A glutamate on a helix of the target, a VOC family protein from Alphaproteobacteria, sits against the CDR2 loop of the starting nanobody and shares hydrogen bonds with it. Every structure and outcome here is computed, and none comes from a binding measurement.

Target sequence: MLGVALLKVPVTDIDHAVAFYEEALGLAARFVAAEYGWAQLDGASVAIALYVPGRGGGDRSPGGSVDFHLSHDRLDELLSTVRRAAPDAAIHDNDDGSRSLEFTDPDGNSIKVMQRG

Starting nanobody: QVQLVESGGGLVQAGGSLTLSCVASGRDFSSLSMGWFRQAPGKEREFVAAIYRKSGITNYADSVKGRFTISRDDAKNTVYLQMNSLKPEETAVYYCAADVLYVVGRGTYTADYWGQGTQVTVSS

Predicted starting complex, target first:
Amino acid sequence: MLGVALLKVPVTDIDHAVAFYEEALGLAARFVAAEYGWAQLDGASVAIALYVPGRGGGDRSPGGSVDFHLSHDRLDELLSTVRRAAPDAAIHDNDDGSRSLEFTDPDGNSIKVMQRG
Amino acid sequence: QVQLVESGGGLVQAGGSLTLSCVASGRDFSSLSMGWFRQAPGKEREFVAAIYRKSGITNYADSVKGRFTISRDDAKNTVYLQMNSLKPEETAVYYCAADVLYVVGRGTYTADYWGQGTQVTVSS
Repeated sequence: MLGVALLKVPVTDIDHAVAFYEEALGLAARFVAAEYGWAQLDGASVAIALYVPGRGGGDRSPGGSVDFHLSHDRLDELLSTVRRAAPDAAIHDNDDGSRSLEFTDPDGNSIKVMQRG
Repeated sequence: QVQLVESGGGLVQAGGSLTLSCVASGRDFSSLSMGWFRQAPGKEREFVAAIYRKSGITNYADSVKGRFTISRDDAKNTVYLQMNSLKPEETAVYYCAADVLYVVGRGTYTADYWGQGTQVTVSS
């Protein structure tokens, strides 16, 4: 049975990004190899990795949209935590009837968290 | 409420070393991300170092990387800043801080709780 092993986000500084995702989303590092430009985060249903481009983990430049969305049951509760680190975070009512919480990480990556259910 | 008490400041020669300590009380220390900031006369307070509660990840201002080390002892509710190879421009009041986080859009670190500060003077 195939599964998704991990999802990746390009960043410029591993330690800085790990700290941000811990504070904003409660994701804690399982493994940090800053000298190799890589970290893996626990706390989501699938591992999320952070990588510095060009070091073997991927080649996308940081900034802009990320190719996956997260999900959460309680966006209103998550928003207050996210806004401490990313004050521009906001919940949007999308045209298709879905809700999402959207914010930007320190490298300009646009992170989207969809309301589950 | 979190109370923070710094100690270990003083006068030191350029090139010397100094260790700052900060004891925290009022909340479970293991739930706090801790840090140090400093303010030189006539300047804005600036971030020096942080250590995070879950991961233990540390972040440093570029100007102190490789010379300063932040650490914590959860059994003693204490955070430390080891400062080596001190320079005269590092003369400042050093503040312990709690619930330290980086704020996107502002481009800087903030904190919810602050100590009273301890003076560090580096003579040339």

Numbering runs sequentially along each chain, not by an antibody scheme. The glutamate is target E22, and its neighbour E23 pairs with binder R53. CDR3 lies against target H16, F20, R84 to P87, D105 and P106.

## Variant 1: D99E

Binder D99, in CDR3, only grazes target R84. Lengthening it to glutamate is predicted to boost binding, and the mutation is kept. E99 has no stable target partner, and binder S33 loses its hydrogen bond to target E23, so the contacts do not explain the gain.

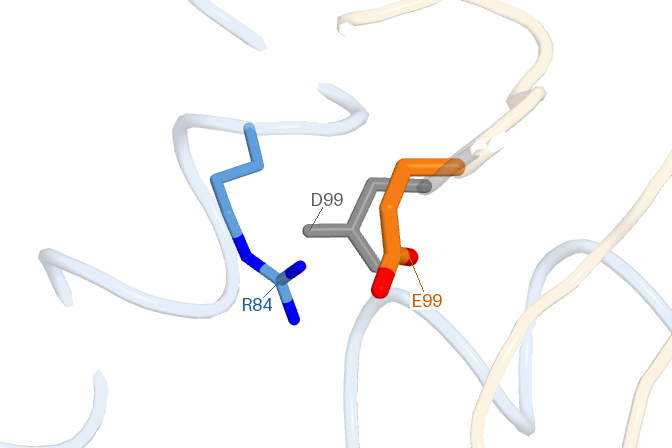
D99E beside target R84, with the old side chain gray, the new one orange and the target blue. In every panel, a dashed line is a polar contact in that particular model; the discussion ignores those that don't recur across predictions.

## Variant 2: K54L

Leucine replaces binder K54, a CDR2 residue resting on target E22. Predicted affinity is far lower than for the best design so far, and lysine stays. No reliable bound arrangement emerges, which leaves the cause in this background unclear.

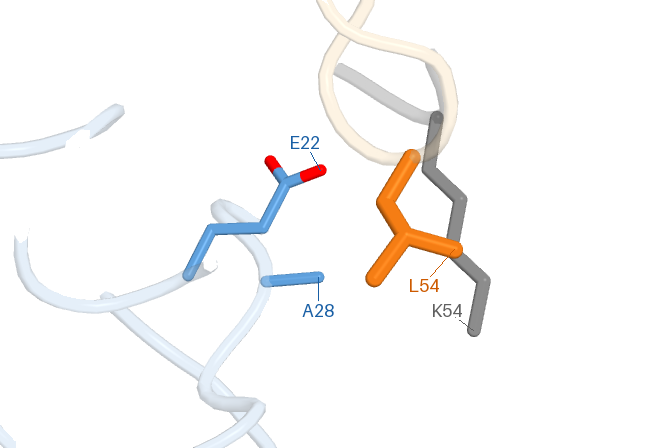
K54L with target E22 and A28.

## Variant 3: V104F

Binder V104 in CDR3 nestles against target F20, D105 and P106 and shares a backbone hydrogen bond with A85. Phenylalanine brings a large predicted loss and is dropped. The nanobody cannot be placed with confidence, perhaps because the ring overfills a hollow suited to valine.

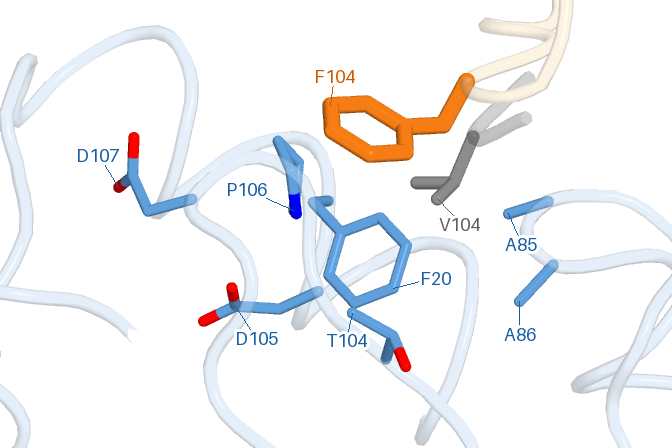
V104F overlaid on the earlier pose, among target F20, A85, D105 and P106.

## Variant 4: Y102Q

The ring of binder Y102, also in CDR3, lies against target H16 and P106. With glutamine, the modelled interface deteriorates sharply, so tyrosine remains. The binding geometry becomes uncertain. A flexible amide probably cannot replace a flat aromatic face against histidine and proline rings.

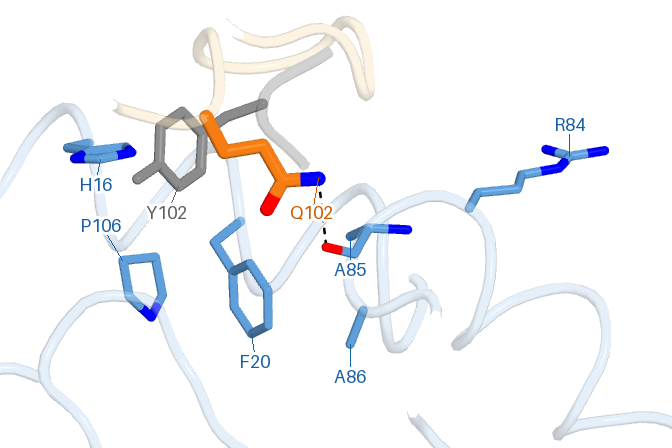
Y102Q near target H16, F20 and P106.

## Variant 5: L101V

This mutation shortens binder L101, which touches target R84 and A85 from CDR3. The predicted effect is positive, and L101V joins D99E in the best design so far.

V101 keeps both partners and adds target E23. Binder K54 now touches target A28, while binder E99 gains a backbone hydrogen bond to target R84 but also approaches the like-charged E23. The smaller side chain may let the loops settle closer.

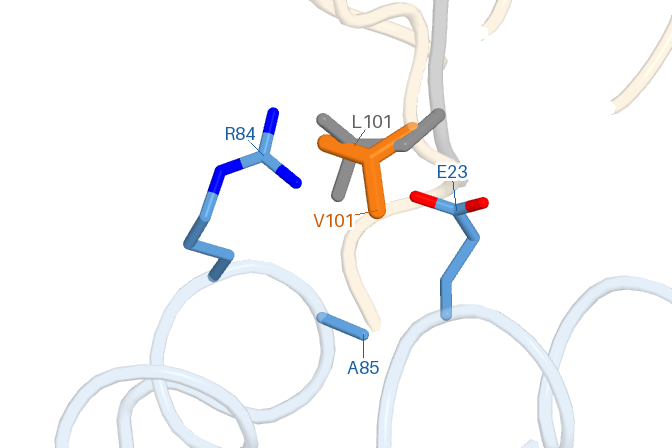
L101V with target E23, R84 and A85.

## Variant 6: S55V

Binder S55 in CDR2 hydrogen-bonds to target E22 through both backbone and side chain. Valine is predicted to diminish binding greatly and is discarded. No dependable complex results. Valine lacks the hydroxyl, and its branch may crowd the glutamate.

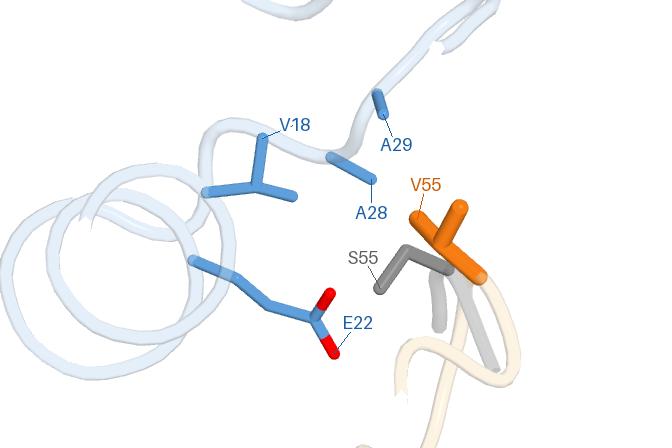
S55V superimposed on the earlier pose, with target V18, E22, A28 and A29.

## Variant 7: S55T

Threonine retains the hydroxyl that binder S55 offers target E22 and adds a methyl group. The result is a large predicted loss, and serine stays. With the pose unresolved, the likeliest reading is steric: threonine and valine both branch near the backbone, where room may be scarce.

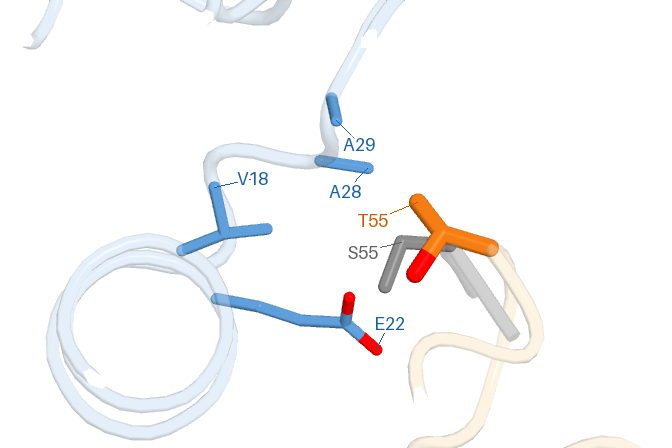
S55T placed on the earlier pose, near target V18, E22, A28 and A29.

## Variant 8: R53T

In CDR2, binder R53 forms a salt bridge with target E23 and a backbone hydrogen bond with E22, while lying near the positive R84. Predicted affinity is much lower with threonine, which is not kept. The model finds no convincing placement. Losing the salt bridge plausibly outweighs any relief from repulsion.

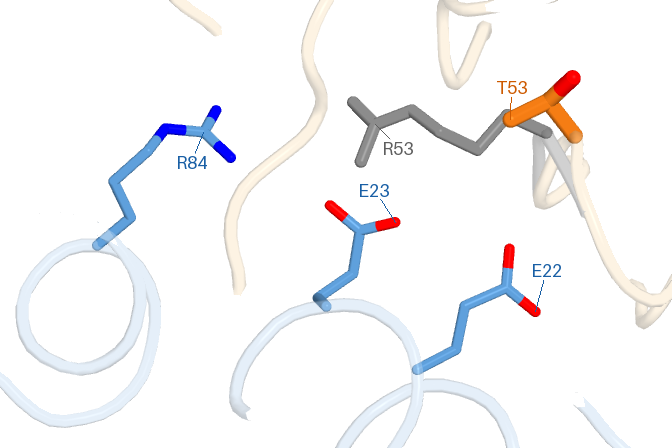
R53T overlaid on the earlier pose, with target E22, E23 and R84.

## Variant 9: N59Y

Tyrosine replaces binder N59, whose amide hydrogen-bonds to the backbone of target D15 from the end of CDR2. The predicted effect is strongly negative, so asparagine is retained. New contacts cannot be trusted, but the bulky ring probably cannot reproduce that short polar link.

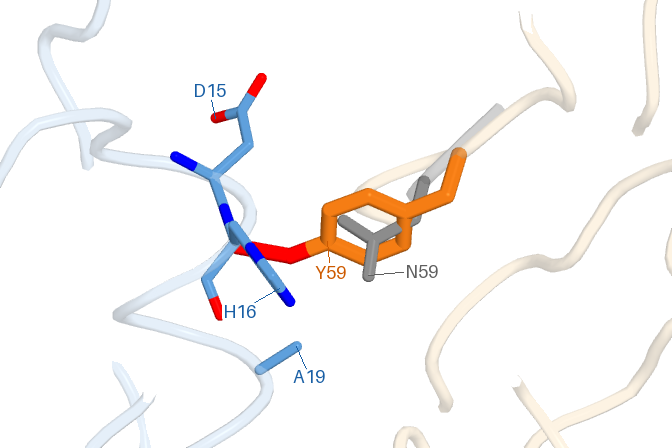
N59Y beside target D15, H16 and A19.

## Variant 10: K54N

Binder K54 now lies against target E22 and A28, with a backbone hydrogen bond to E22. Asparagine is predicted to diminish binding and is set aside.

N54 preserves the E22 contacts but loses A28, suggesting that a short polar side chain covers this patch less well. Elsewhere, target R84 loses a salt bridge with binder E99 and is no longer close to binder R53.

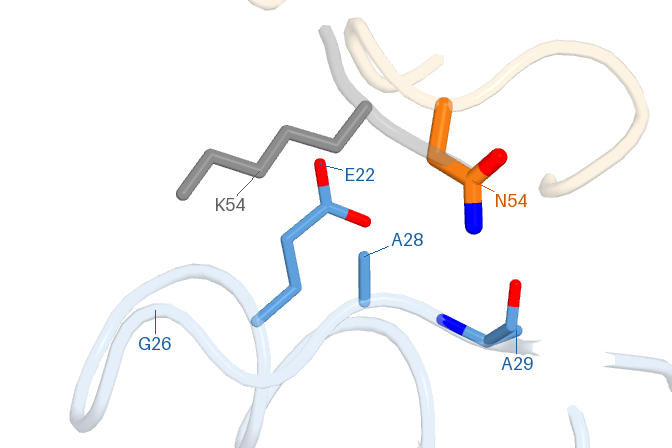
K54N with target E22, G26, A28 and A29.

## Variant 11: S33G

Binder S33, in CDR1, only brushes target E23 in the best design so far. On changing it to glycine, the modelled interface deteriorates severely, and serine stays. The bound position is uncertain. So faint a contact hardly explains this, though glycine may loosen the loop.

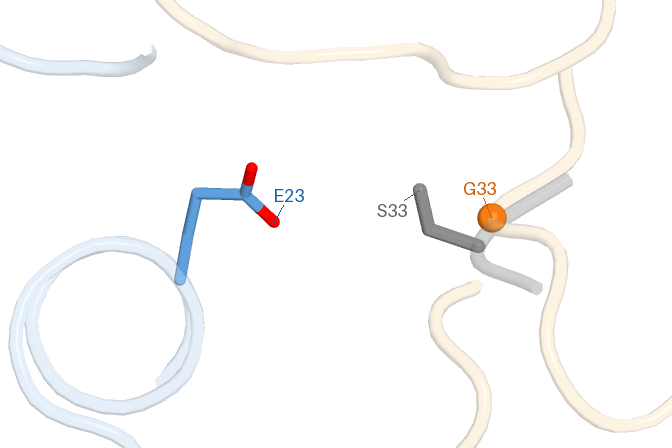
S33G next to target E23.

## Variant 12: S33R

Arginine puts a long, positive side chain where binder S33 skims the acidic target E23. Predicted affinity is far lower, and the mutation is dropped. No trustworthy pose shows a new salt bridge. Taken with glycine, this suggests that serine suits the local loop structure or the available space.

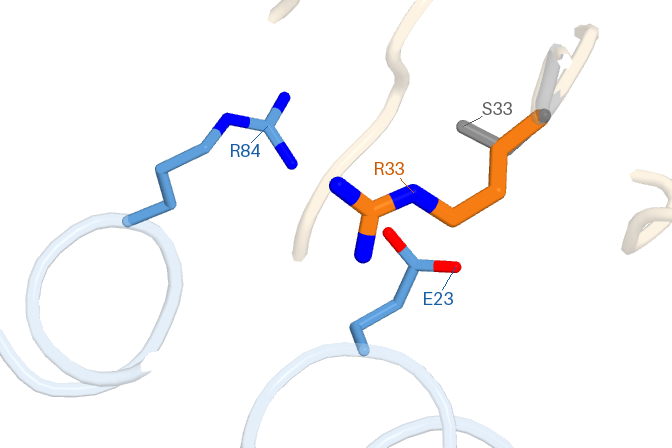
S33R superimposed on the earlier pose, with target E23 and R84.

## Variant 13: K54L

Leucine again replaces binder K54, which contacts target E22 and A28, this time with L101V present. There is a predicted gain, and the best design so far becomes K54L/D99E/L101V.

L54 keeps the backbone hydrogen bond and both partners, and adds target G26. Target R84 loses its salt bridge to binder E99 and its proximity to binder R53, but that also happens with K54N, so better nonpolar coverage is the likelier reason. Only L101V separates this design from variant 2, and it may position CDR2 so that leucine fits.

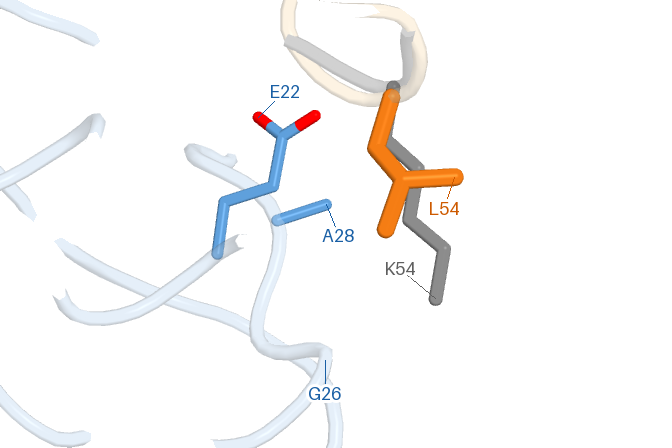
K54L with target E22, G26 and A28.

## Variant 14: T58Y

Binder T58 in CDR2 makes only marginal contact with target D15. Tyrosine has a strongly negative predicted effect and is not carried forward. The complex is poorly defined, and the contacts offer no clear cause, although the ring might disturb the neighbouring binder I57 and N59.

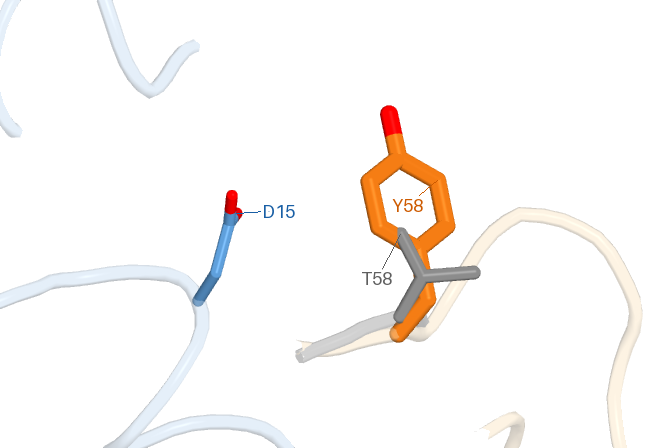
T58Y placed on the earlier pose, beside target D15.

## Variant 15: V104I

Isoleucine adds one carbon to binder V104, which sits among target F20, D105 and P106 with its backbone bonded to A85. This is predicted to diminish binding greatly, so valine remains. No reliable pose emerges. As with phenylalanine, extra volume may push the backbone away from A85.

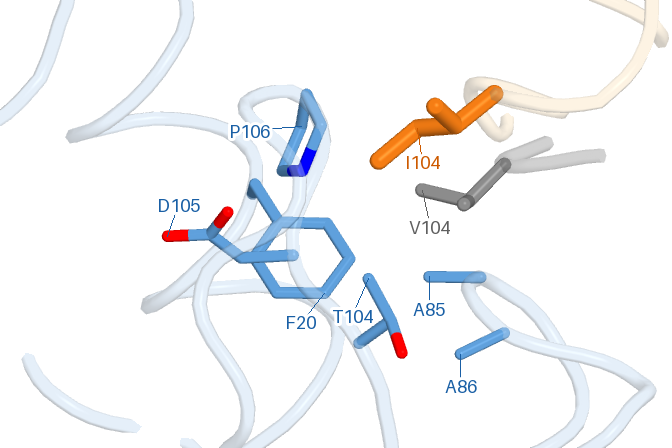
V104I overlaid on the earlier pose, among target F20, A85, D105 and P106.

## Variant 16: L54P

Proline replaces binder L54, which covers target E22, G26 and A28 and makes a backbone hydrogen bond to E22. A large predicted loss follows, and leucine stays. The nanobody's placement is unresolved. Proline has no backbone NH and restricts the turn, probably disrupting the hold on E22.

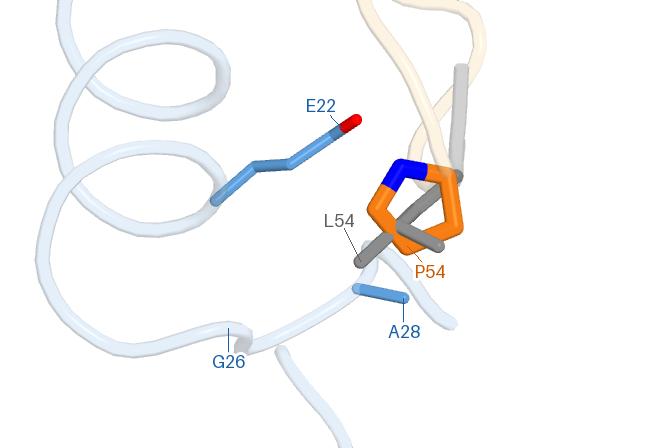
L54P superimposed on the earlier pose, with target E22, G26 and A28.

## The resulting design

The overall best is K54L/D99E/L101V, with a confidently modelled interface and much higher predicted affinity than the starting nanobody.

Final sequence: QVQLVESGGGLVQAGGSLTLSCVASGRDFSSLSMGWFRQAPGKEREFVAAIYRLSGITNYADSVKGRFTISRDDAKNTVYLQMNSLKPEETAVYYCAAEVVYVVGRGTYTADYWGQGTQVTVSS

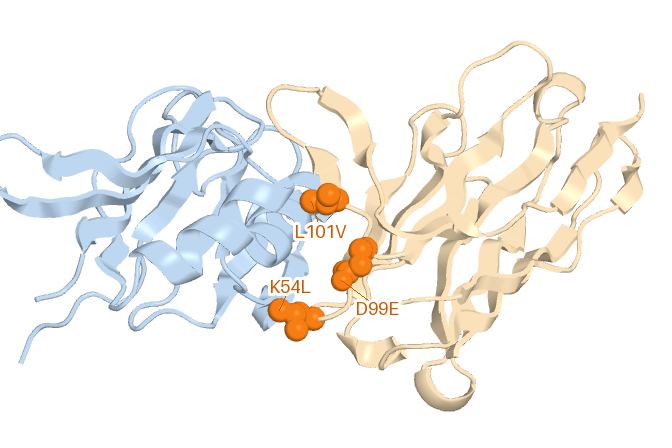
The whole final complex, with the target pale blue, the binder pale orange and the side chains of K54L/D99E/L101V as orange spheres.

## What this target wants

The predictions favor a CDR2 built around the target's acidic pair. Binder positions 53 to 55 make backbone hydrogen bonds to E22, the small S55 adds its hydroxyl, and the positive R53 pairs with E23. Leucine is preferred at 54, but only alongside V101. Binder N59 supplies an amide for the backbone of target D15. Binder Y52 and I57 cover the helix around target A19, though neither is varied.

In CDR3, they favor compact valines at 101 and 104 and an aromatic ring at 102 against target H16 and P106. Glutamate is preferred to aspartate at 99, for unclear reasons. Binder V103 against target P87 and the salt bridge from binder D112 to target R84 persist untested.

The predictions argue against enlarging binder V104, branching at 55, proline or asparagine at 54, tyrosine at 58 or 59, and giving up R53 or Y102. Even the lightly engaged S33 accepts neither glycine nor arginine, so a faint contact does not mean that a position is free to change.